A tryptophan on a helix, just ahead of a stretch carrying an arginine and a phenylalanine, was the landmark of this site on DNA polymerase III subunit chi from a Gammaproteobacteria bacterium. The binder was an antibody Fv. Nothing here was measured; all structures and effects are predictions.

Target: MPRVDFYVTKNSTPQFALSTACRIAEKAFSAGHRIHIHMNNETDCEKLDALLWTFRDRSFIPHEISPVPIADCPVTISSEKSPDMTSGHTDMLVNVSDHQPENFKQFQRIAEIIDSHPDSIVAGRERYRFYRESGLDPQHHDVSSA

Starting Fv: VH: QVQLVQSGAEVKKPGSSVKVSCKASGGSFSTSQISWVRQAPGQGLEWMGWILAFADKTNYAQKFQGRVIITADESSNTAYMELNSLKSEDTAVYYCAKMSFRYVYRGGSYFYRLKTIWGQGTMVTVSS VL: DIVLTQTPLSLPVSLGDQASISCRSSQSLVFGNGNTYLHWYLQKPGQSPKLLIYKVSNRKSGVPDRFSGSGSGTDFTLKISRVEAEDLGVYFCSQLSPGFPQTFGAGTKLELK

Folding the sequences together gives this model.
């Protein structure tokens, strides 16, 4: 069963939630982990892809938009609602979307990124409750300023 | 079929400002890095800065910091470069360029591919 | 800041000659992912620069195999095995990595004797 961490990005732009996801991906990559990042839609996948190239000076995290594992690419990004990552990228799911990950048990860790939009906050509270009702103990982190 | 079309040539007096436009047709403008590069007559290429439009993120060359402002309008797929306090040394052709970076993983190796598309250039002449 | 020094600044040739252009960087262009972000452009009179070679030695699609790039660390070379009339123009080396400031060498003008 995964360890779940909620990262709440209060009083910030939508871009701050994206940059928070980039920082989590950088830390996971530096630790040798293989991860999947879940976005709401294809346009948001493209935004994250572009931001991973530019969010930090000389950051060169290998990544690709793919709904399936890629054996030698440590970071994959998709908006596929039920991705099967069991053959590769199970160290962490980074969920930037407003949706409950249906296949969440395949991952060792889940990082839930909650932006400051009211609908996202409501959806995030529902996912928090869902994890608790599933027997997990999600942790809460405020990431409200730099 | 992606093209960058720049605004027309300009003649300016010292101390004034110029704003050059760069309109993209086709492609993913807002998620592409748009760079500005100038070339004085008989001189080499000089990078001025870039913008990533959706994030409103810019990076400027130190030489131009404080004088250059690079902006973008996502609704019209147009980038702008404004250079202030013009001097005769600013006489140059100004180019915009769309930079696309892609890793492709295959056969156990990462392949970095760089694609660039350049505008036609805009001549700016600064004379008294 | 990275400084690129090209030599020579002018290279007079006859058609059919071999040409060699050097680019030296003030610091290593090998970044954390193992890539070397050194590129070569050709600019013909009245035209925008065009990418010839990226990441030291990779020819862009459509570039003839008479062009070759080599080097490592801080020292890089562009070679043209047999110069043709269409090869005349100004060659620039450039350092460009994603999200970072880019720099250009001063250029080497390849011209007929």
């Amino acid at each position: 069963m995964p360890r779940v961490d909620f990262y709440v990005t209060k009083n910030s732009t939508p871009q701050f939630a994206l940059s928070t996801a980039c920082r989590i991906a950088e830390k996971a990559f530096s630790a040798g982990h293989r991860i999947h990042i879940h976005m709401n839609n294809e346009t948001d996948c493209e935004k994250l892809d572009a931001l991973l190239w530019t969010f930090r000076d000389r950051s060169f995290i290998p990544h690709e938009i793919s709904p399936v594992p890629i054996a030698d690419c440590p970071v994959t990004i998709s908006s596929e609602k039920s991705p099967d990552m069991t053959s590769g990228h199970t160290d962490m799911l980074v969920n930037v979307s407003d949706h409950q990950p249906e296949n969440f048990k395949q991952f060792q860790r889940i990082a839930e990124i909650i932006d400051s939009h009211p609908d996202s906050i409501v959806a995030g509270r529902e996912r928090y409750r869902f994890y608790r009702e599933s027997g997990l103990d999600p942790q809460h982190h405020d990431v409200s300023s730099a | 079929q992606v093209q960058l079309v720049q605004s027309g040539a300009e003649v300016k007096k010292p101390g004034s400002s110029v704003k050059v436009s760069c309109k993209a047709s086709g492609g993913s403008f807002s998620t592409s890095q748009i760079s500005w590069v100038r070339q004085a007559p008989g001189q080499g290429l000089e990078w001025m800065g870039w913008i990533l439009a959706f994030a409103d993120k810019t990076n400027y060359a130190q030489k131009f910091q404080g004088r250059v402002i690079i902006t973008a309008d996502e609704s019209s797929n147009t980038a702008y470069m404004e250079l202030n306090s013009l001097k005769s040394e600013d006489t140059a052709v100004y180019y915009c360029a769309k930079m696309s970076f892609r890793y492709v993983y295959r056969g156990g190796s990462y392949f970095y591919r760089l694609k660039t598309i350049w505008g036609q250039g805009t001549m700016v002449t600064v004379s008294s | 800041d990275i400084v690129l020094t090209q030599t020579p600044l002018s290279l007079p040739v006859s058609l059919g000659d071999q040409a060699s252009i050097s680019c030296r960087s003030s610091q290593s262009l090998v970044f954390g992912n193992g890539n070397t972000y050194l590129h070569w452009y050709l600019q013909k009179p009245g035209q925008s620069p065009k990418l010839l070679i990226y990441k030291v030695s990779n020819r862009k699609s459509g570039v003839p195999d008479r062009f070759s790039g080599s080097g490592s660390g801080t020292d890089f070379t562009l070679k043209i095995s047999r110069v043709e009339a269409e090869d005349l123009g100004v060659y620039f080396c450039s350092q460009l990595s994603p999200g970072f400031p880019q720099t250009f060498g001063a250029g080497t003008k390849l011209e007929l004797k």

H: and L: mark the heavy and light chains, and unprefixed residues belong to the target. Numbering is sequential along each chain, without an antibody scheme.

At the start, H:Thr31 and H:Phe54 lay against Lys47, and the H:Phe54 backbone hydrogen-bonded to Gln15. H:Trp50, H:Leu52 and H:Lys57 gathered around Thr54. L:Pro98 met Trp53, L:Phe31 met Phe60, and L:Phe100 spanned Arg58 and Phe60.

Trial 1 made L:F31L in CDR-L1, and predicted affinity probably stayed level with the starting design, which remained the current lead. Leucine still reached Phe60, suggesting that this contact did not need a ring. The pose shifted, and L:Phe100 lost Phe60, H:Leu52 lost Ala50 and H:Lys57 lost Thr54.

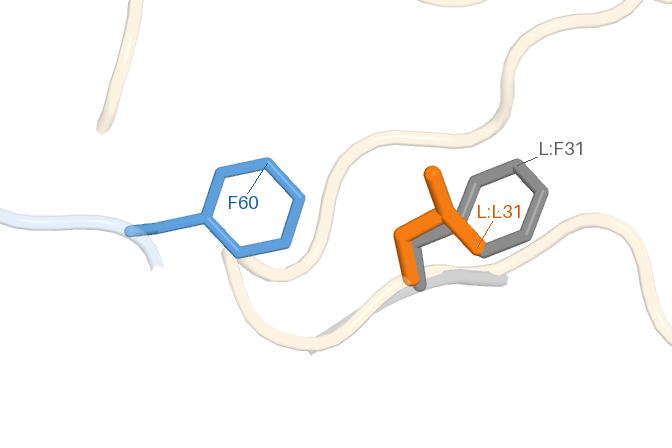
L:F31L beside Phe60, with the old binder overlaid on the new pose, the old side chain gray, the new one orange and the target blue. Only one of the repeated predictions is pictured each time, with dashes for its possible hydrogen bonds; the text follows the consensus of the predictions, so the two can differ.

Trial 2 made H:Y105E in CDR-H3, and modelled recognition was about equal to the current lead's. Neither tyrosine nor glutamate held a steady target contact, and the change was dropped.

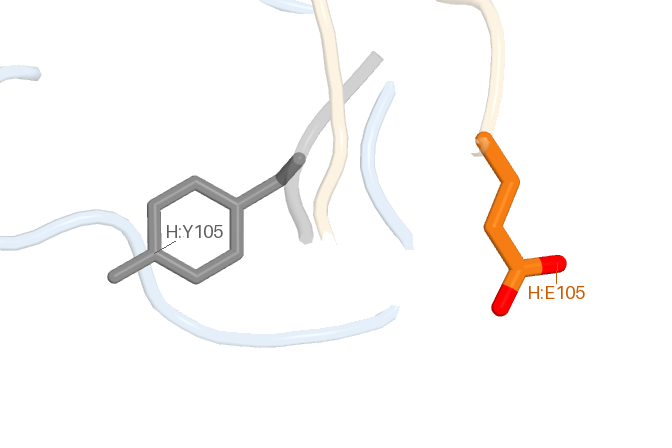
H:Y105E, with the old binder overlaid on the new pose and no target residue near enough to draw.

Trial 3 paired H:Y103F with H:Y105R, and this binder outperformed the current lead in the predictions. Where H:Tyr103 had only grazed Trp53, phenylalanine settled among Trp53, Phe60, Ile61, Pro62 and His63. Shedding the hydroxyl plausibly suited that largely nonpolar patch. H:Arg105 lay along Ile70 and formed salt bridges with the acidic Glu64 and Asp72.

The pose moved, bringing H:Phe101 onto Trp53, H:Tyr110 onto Asp72 and L:Asn33 into a hydrogen bond with the Arg58 backbone, while some CDR-H2 contacts and that of L:Phe31 with Phe60 fell away. Both changes were kept, and neither could be credited alone.

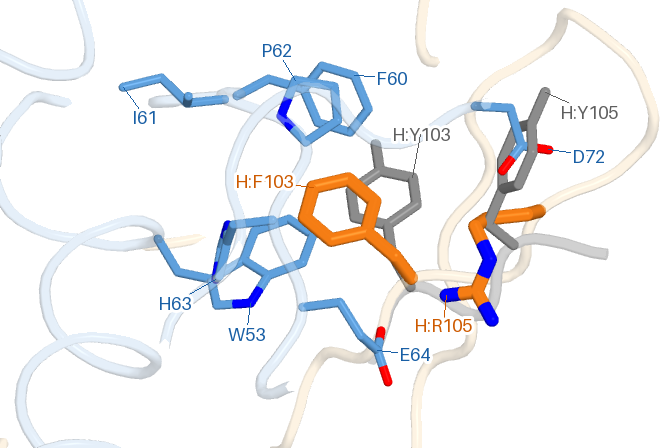
H:Y103F and H:Y105R with Trp53, Phe60, Ile61, Pro62, His63, Glu64 and Asp72.

Trial 4 made H:F103W, and predicted affinity probably rose above the current lead's. Tryptophan kept the same neighbors and added hydrogen bonds to His63 and the Ile61 backbone. H:Tyr110 gained a hydrogen bond to Glu64, while L:Asn33 lost its bond to Arg58. A closer fit or the new polar contacts could have helped, and the change was carried forward.

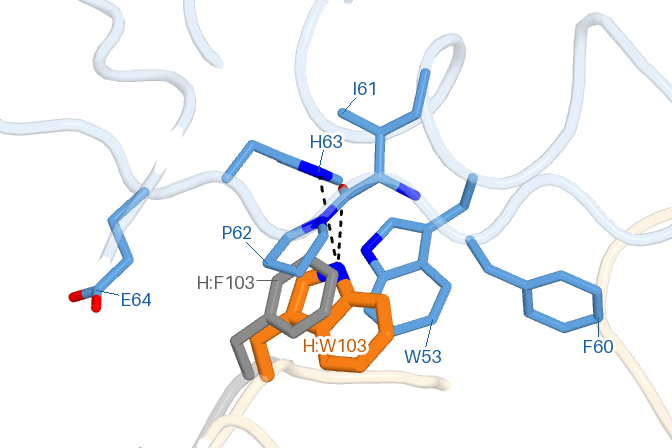
H:F103W among Trp53, Phe60, Ile61, Pro62, His63 and Glu64.

Trial 5 made H:F54I in CDR-H2, and computed recognition roughly matched the current lead's. Isoleucine held on to Lys47 but gave up Leu51 and the backbone hydrogen bond to Gln15, and H:Trp103 lost its bond to Ile61. Those interactions apparently counted for little. Phenylalanine stayed.

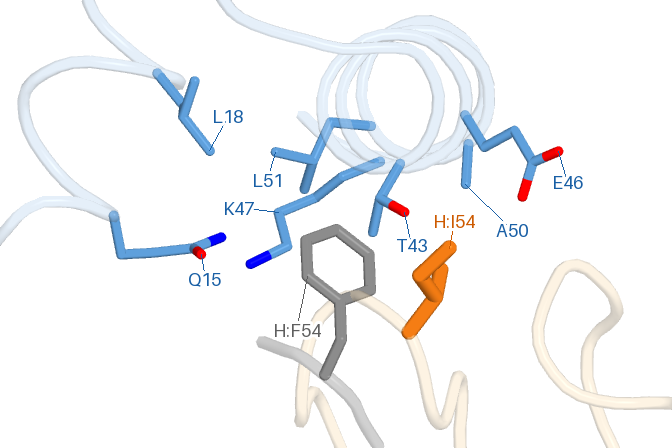
H:F54I near Gln15, Lys47, Ala50 and Leu51.

Trial 6 made L:P98A in CDR-L3, giving a binder predicted to underperform the current lead. Alanine still touched Trp53, but the backbone-to-backbone hydrogen bond with Arg58 disappeared, and a new contact between H:Thr31 and Glu46 did not compensate. Proline restricts the backbone and may have held the loop in a useful shape, and it was retained.

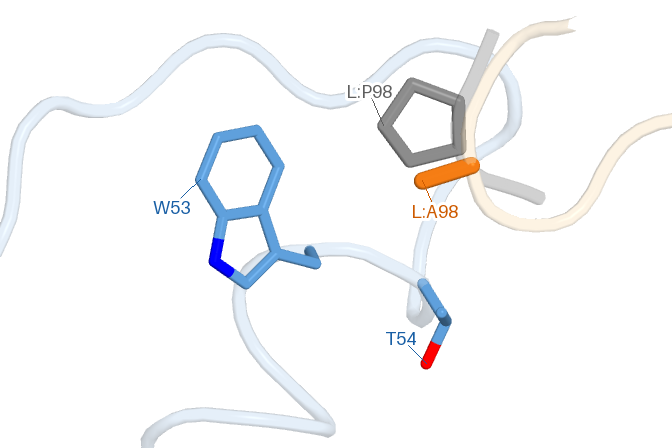
L:P98A beside Trp53 and Thr54.

Trial 7 combined H:G108R with L:F100Y, and expected affinity probably stayed level with the current lead's. H:Arg108 only brushed Asp72, as glycine had, so the added charge found no salt bridge. L:Tyr100 gained a hydrogen bond to Arg58 but lost phenylalanine's contact with Asp57. Neither change was adopted from this trial.

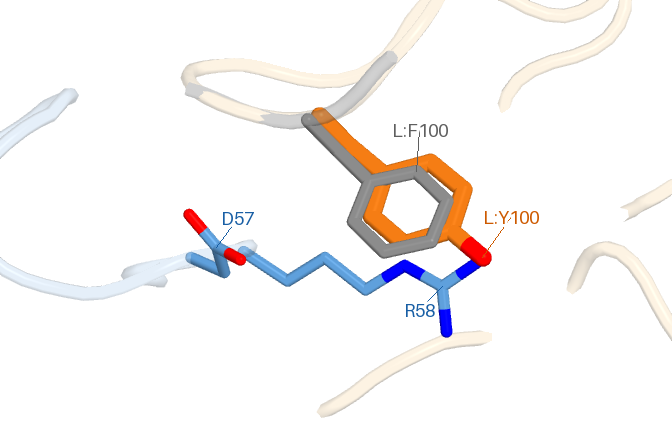
L:F100Y beside Asp57 and Arg58.

Trial 8 made H:F101I, and predicted recognition was poorer than in the current lead. Phenylalanine had rested against Trp53, whereas isoleucine found no lasting partner. The pose shifted, with H:Trp50, H:Leu52 and H:Lys57 regaining helix contacts while H:Trp103 came off Trp53 and Phe60. The flat ring seemed to support the seating of CDR-H3 in a way a shorter, branched side chain could not, and it stayed.

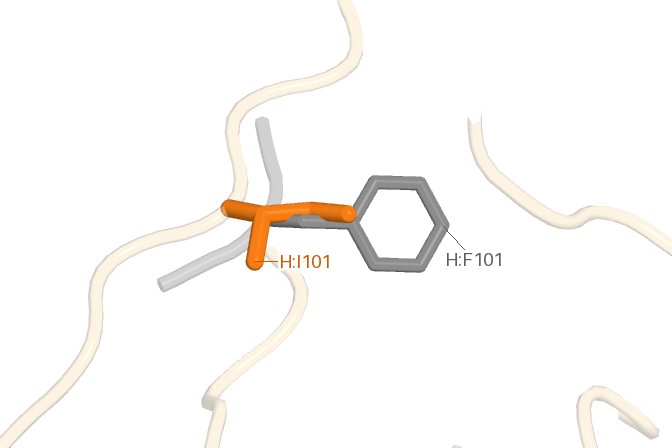
H:F101I, with the old binder overlaid on the new pose and no target residue within drawing range.

Trial 9 made L:G99H, and the modelled binder performed like the current lead. Glycine had scarcely reached Thr54 and Asp57. Histidine leaned on Asp57 and Arg58 and hydrogen-bonded to the backbones of Arg58 and Ser59. Meanwhile H:Leu52 left Thr54 and H:Thr31 traded Ala50 for Glu46, so gains and losses may have cancelled. The change was dropped.

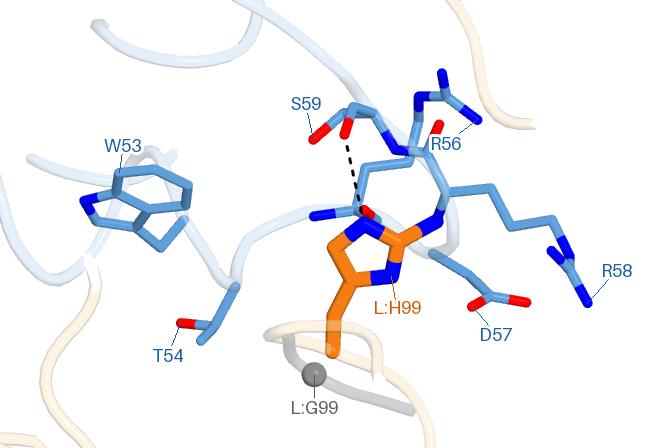
L:G99H near Thr54, Asp57, Arg58 and Ser59.

Trial 10 combined H:F54S, H:K57R and L:P98W, and predicted affinity probably sank far below the current lead's. No reliable pose emerged, so there were no new contacts to interpret. Previously, H:Phe54 had met Gln15, Lys47 and Leu51, H:Lys57 had bonded to the Thr54 backbone, and L:Pro98 had engaged Trp53 and Arg58. Trial 6 made the loss of proline a suspect, but any of the changes could have contributed. All were discarded.

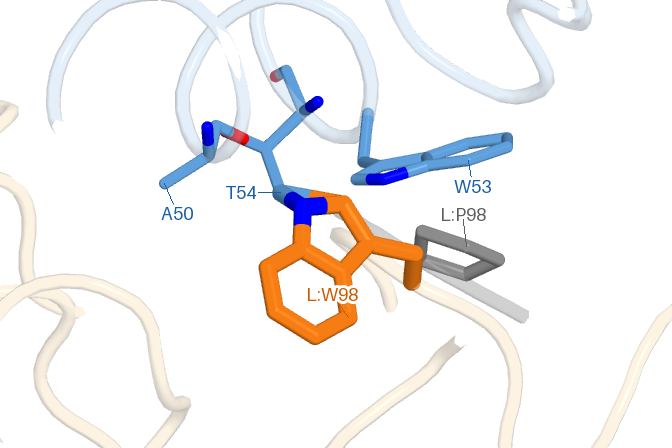
L:P98W with Ala50, Trp53 and Thr54.

Trial 11 made H:W103M, and computed recognition improved over the current lead. Methionine kept Trp53, Phe60, Pro62 and His63 while giving up Ile61 and tryptophan's hydrogen bonds. H:Tyr110 exchanged Asp72 for Phe60, and H:Phe54 picked up Ala50. Taken with the phenylalanine and tryptophan results, this suggested that nonpolar fit mattered more here than size or hydrogen bonding, with flexible methionine perhaps letting its neighbors settle. The change was kept.

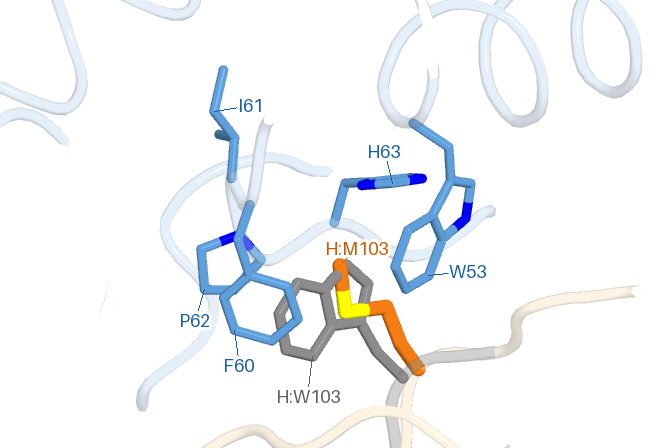
H:W103M among Trp53, Phe60, Ile61, Pro62 and His63.

Trial 12 made L:G99N, and this binder underperformed the current lead in the predictions. Unlike glycine, asparagine sat against Thr54, Asp57 and Arg58 and hydrogen-bonded to the backbones of Arg56, Arg58 and Ser59. Heavy-chain contacts rearranged too: among other shifts, H:Lys57 lost its hydrogen bond to Thr54, and H:Tyr110 leaned on Asp72 instead of Glu64. As with histidine, local gains may have been paid for elsewhere, though the contacts did not clearly explain why asparagine fared worse. Glycine stayed.

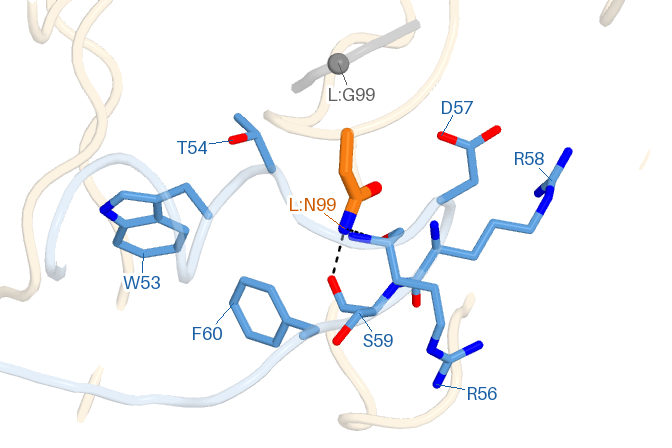
L:G99N near Thr54, Arg56, Asp57, Arg58 and Ser59.

Trial 13 made H:S28L in CDR-H1, and modelled affinity probably sank below the current lead's. Serine had no stable partner, while leucine reached Glu46. A greasy side chain beside a carboxylate may hinder its hydration, but that contact alone was a thin explanation. The change was dropped.

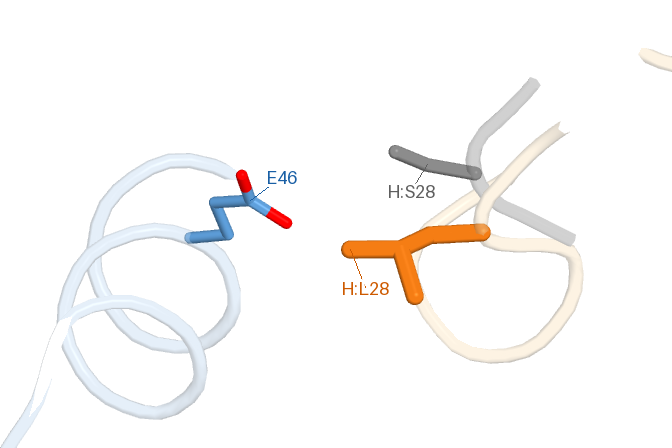
H:S28L beside Glu46.

Trial 14 combined H:K57L, H:F111S and L:F100Y, and predicted recognition improved over the current lead. H:Leu57 only skimmed Thr54, without lysine's hydrogen bond to its backbone. H:Ser111 stayed at the fringe of Phe60, as phenylalanine had. L:Tyr100 kept Arg58 and added Asp57, while H:Phe54 lost Ala50. These modest differences did not explain the gain or single out a change, and L:F100Y had also been part of a neutral pair in trial 7. All three were carried forward.

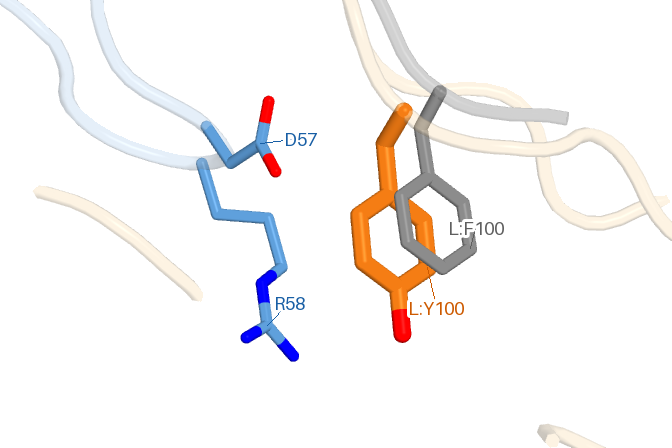
L:F100Y with Asp57 and Arg58.

Trial 15 made H:R106E, giving a binder predicted to perform like the current lead. Neither side chain steadily engaged the target, which likely explained why reversing the charge mattered so little. Arginine stayed.

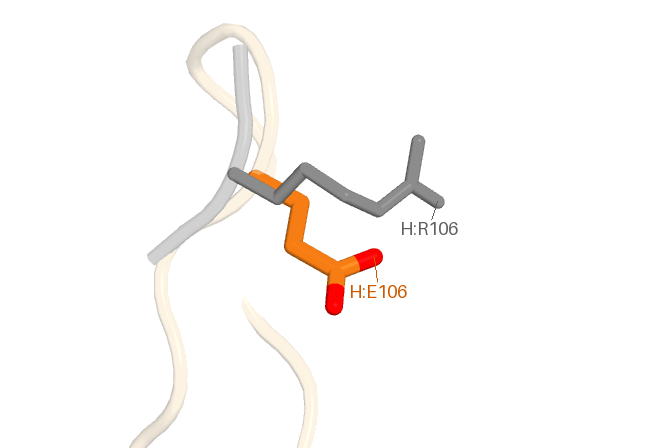
H:R106E, with no target residue close enough to draw.

The best design overall came from trial 14 and carried H:K57L, H:Y103M, H:Y105R, H:F111S and L:F100Y. It was predicted to be far better than the start, with a confidently modelled interface.

Final Fv: VH: QVQLVQSGAEVKKPGSSVKVSCKASGGSFSTSQISWVRQAPGQGLEWMGWILAFADLTNYAQKFQGRVIITADESSNTAYMELNSLKSEDTAVYYCAKMSFRMVRRGGSYSYRLKTIWGQGTMVTVSS VL: DIVLTQTPLSLPVSLGDQASISCRSSQSLVFGNGNTYLHWYLQKPGQSPKLLIYKVSNRKSGVPDRFSGSGSGTDFTLKISRVEAEDLGVYFCSQLSPGYPQTFGAGTKLELK

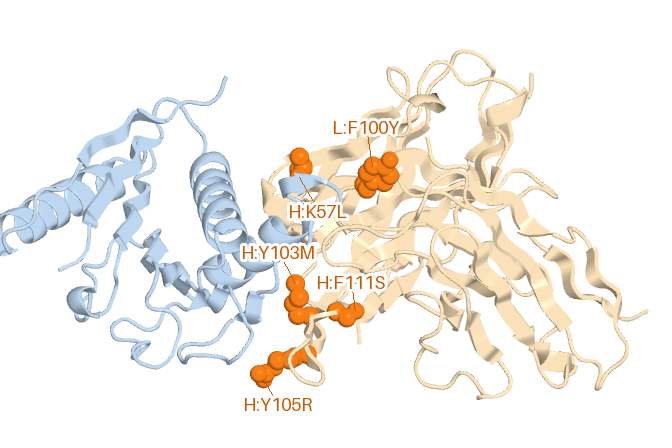
The whole final complex, with the target pale blue, the binder pale orange and side chains that differ from the start as orange spheres.

The predictions favored a binder whose CDR-H3 covered Trp53, Phe60, Pro62 and His63. That meant an aromatic ring at H:101 against Trp53 and a well-fitting hydrophobic side chain at H:103, where methionine beat tryptophan and tryptophan beat phenylalanine. At the acidic edge, the favored designs offered Glu64 a salt bridge from H:Arg105 and a hydrogen bond from H:Tyr110, although neither contribution was isolated. In CDR-L3, they kept proline at L:98 beside Trp53, glycine at L:99 and an aromatic at L:100 against Arg58.

Aliphatic replacements were tolerated at L:31 and H:54, and charge changes at H:106 and H:108 brought no evident benefit. The predictions argued against giving up H:Phe101 or L:Pro98, putting leucine at H:28 beside Glu46, or using asparagine at L:99, despite its extra hydrogen bonds.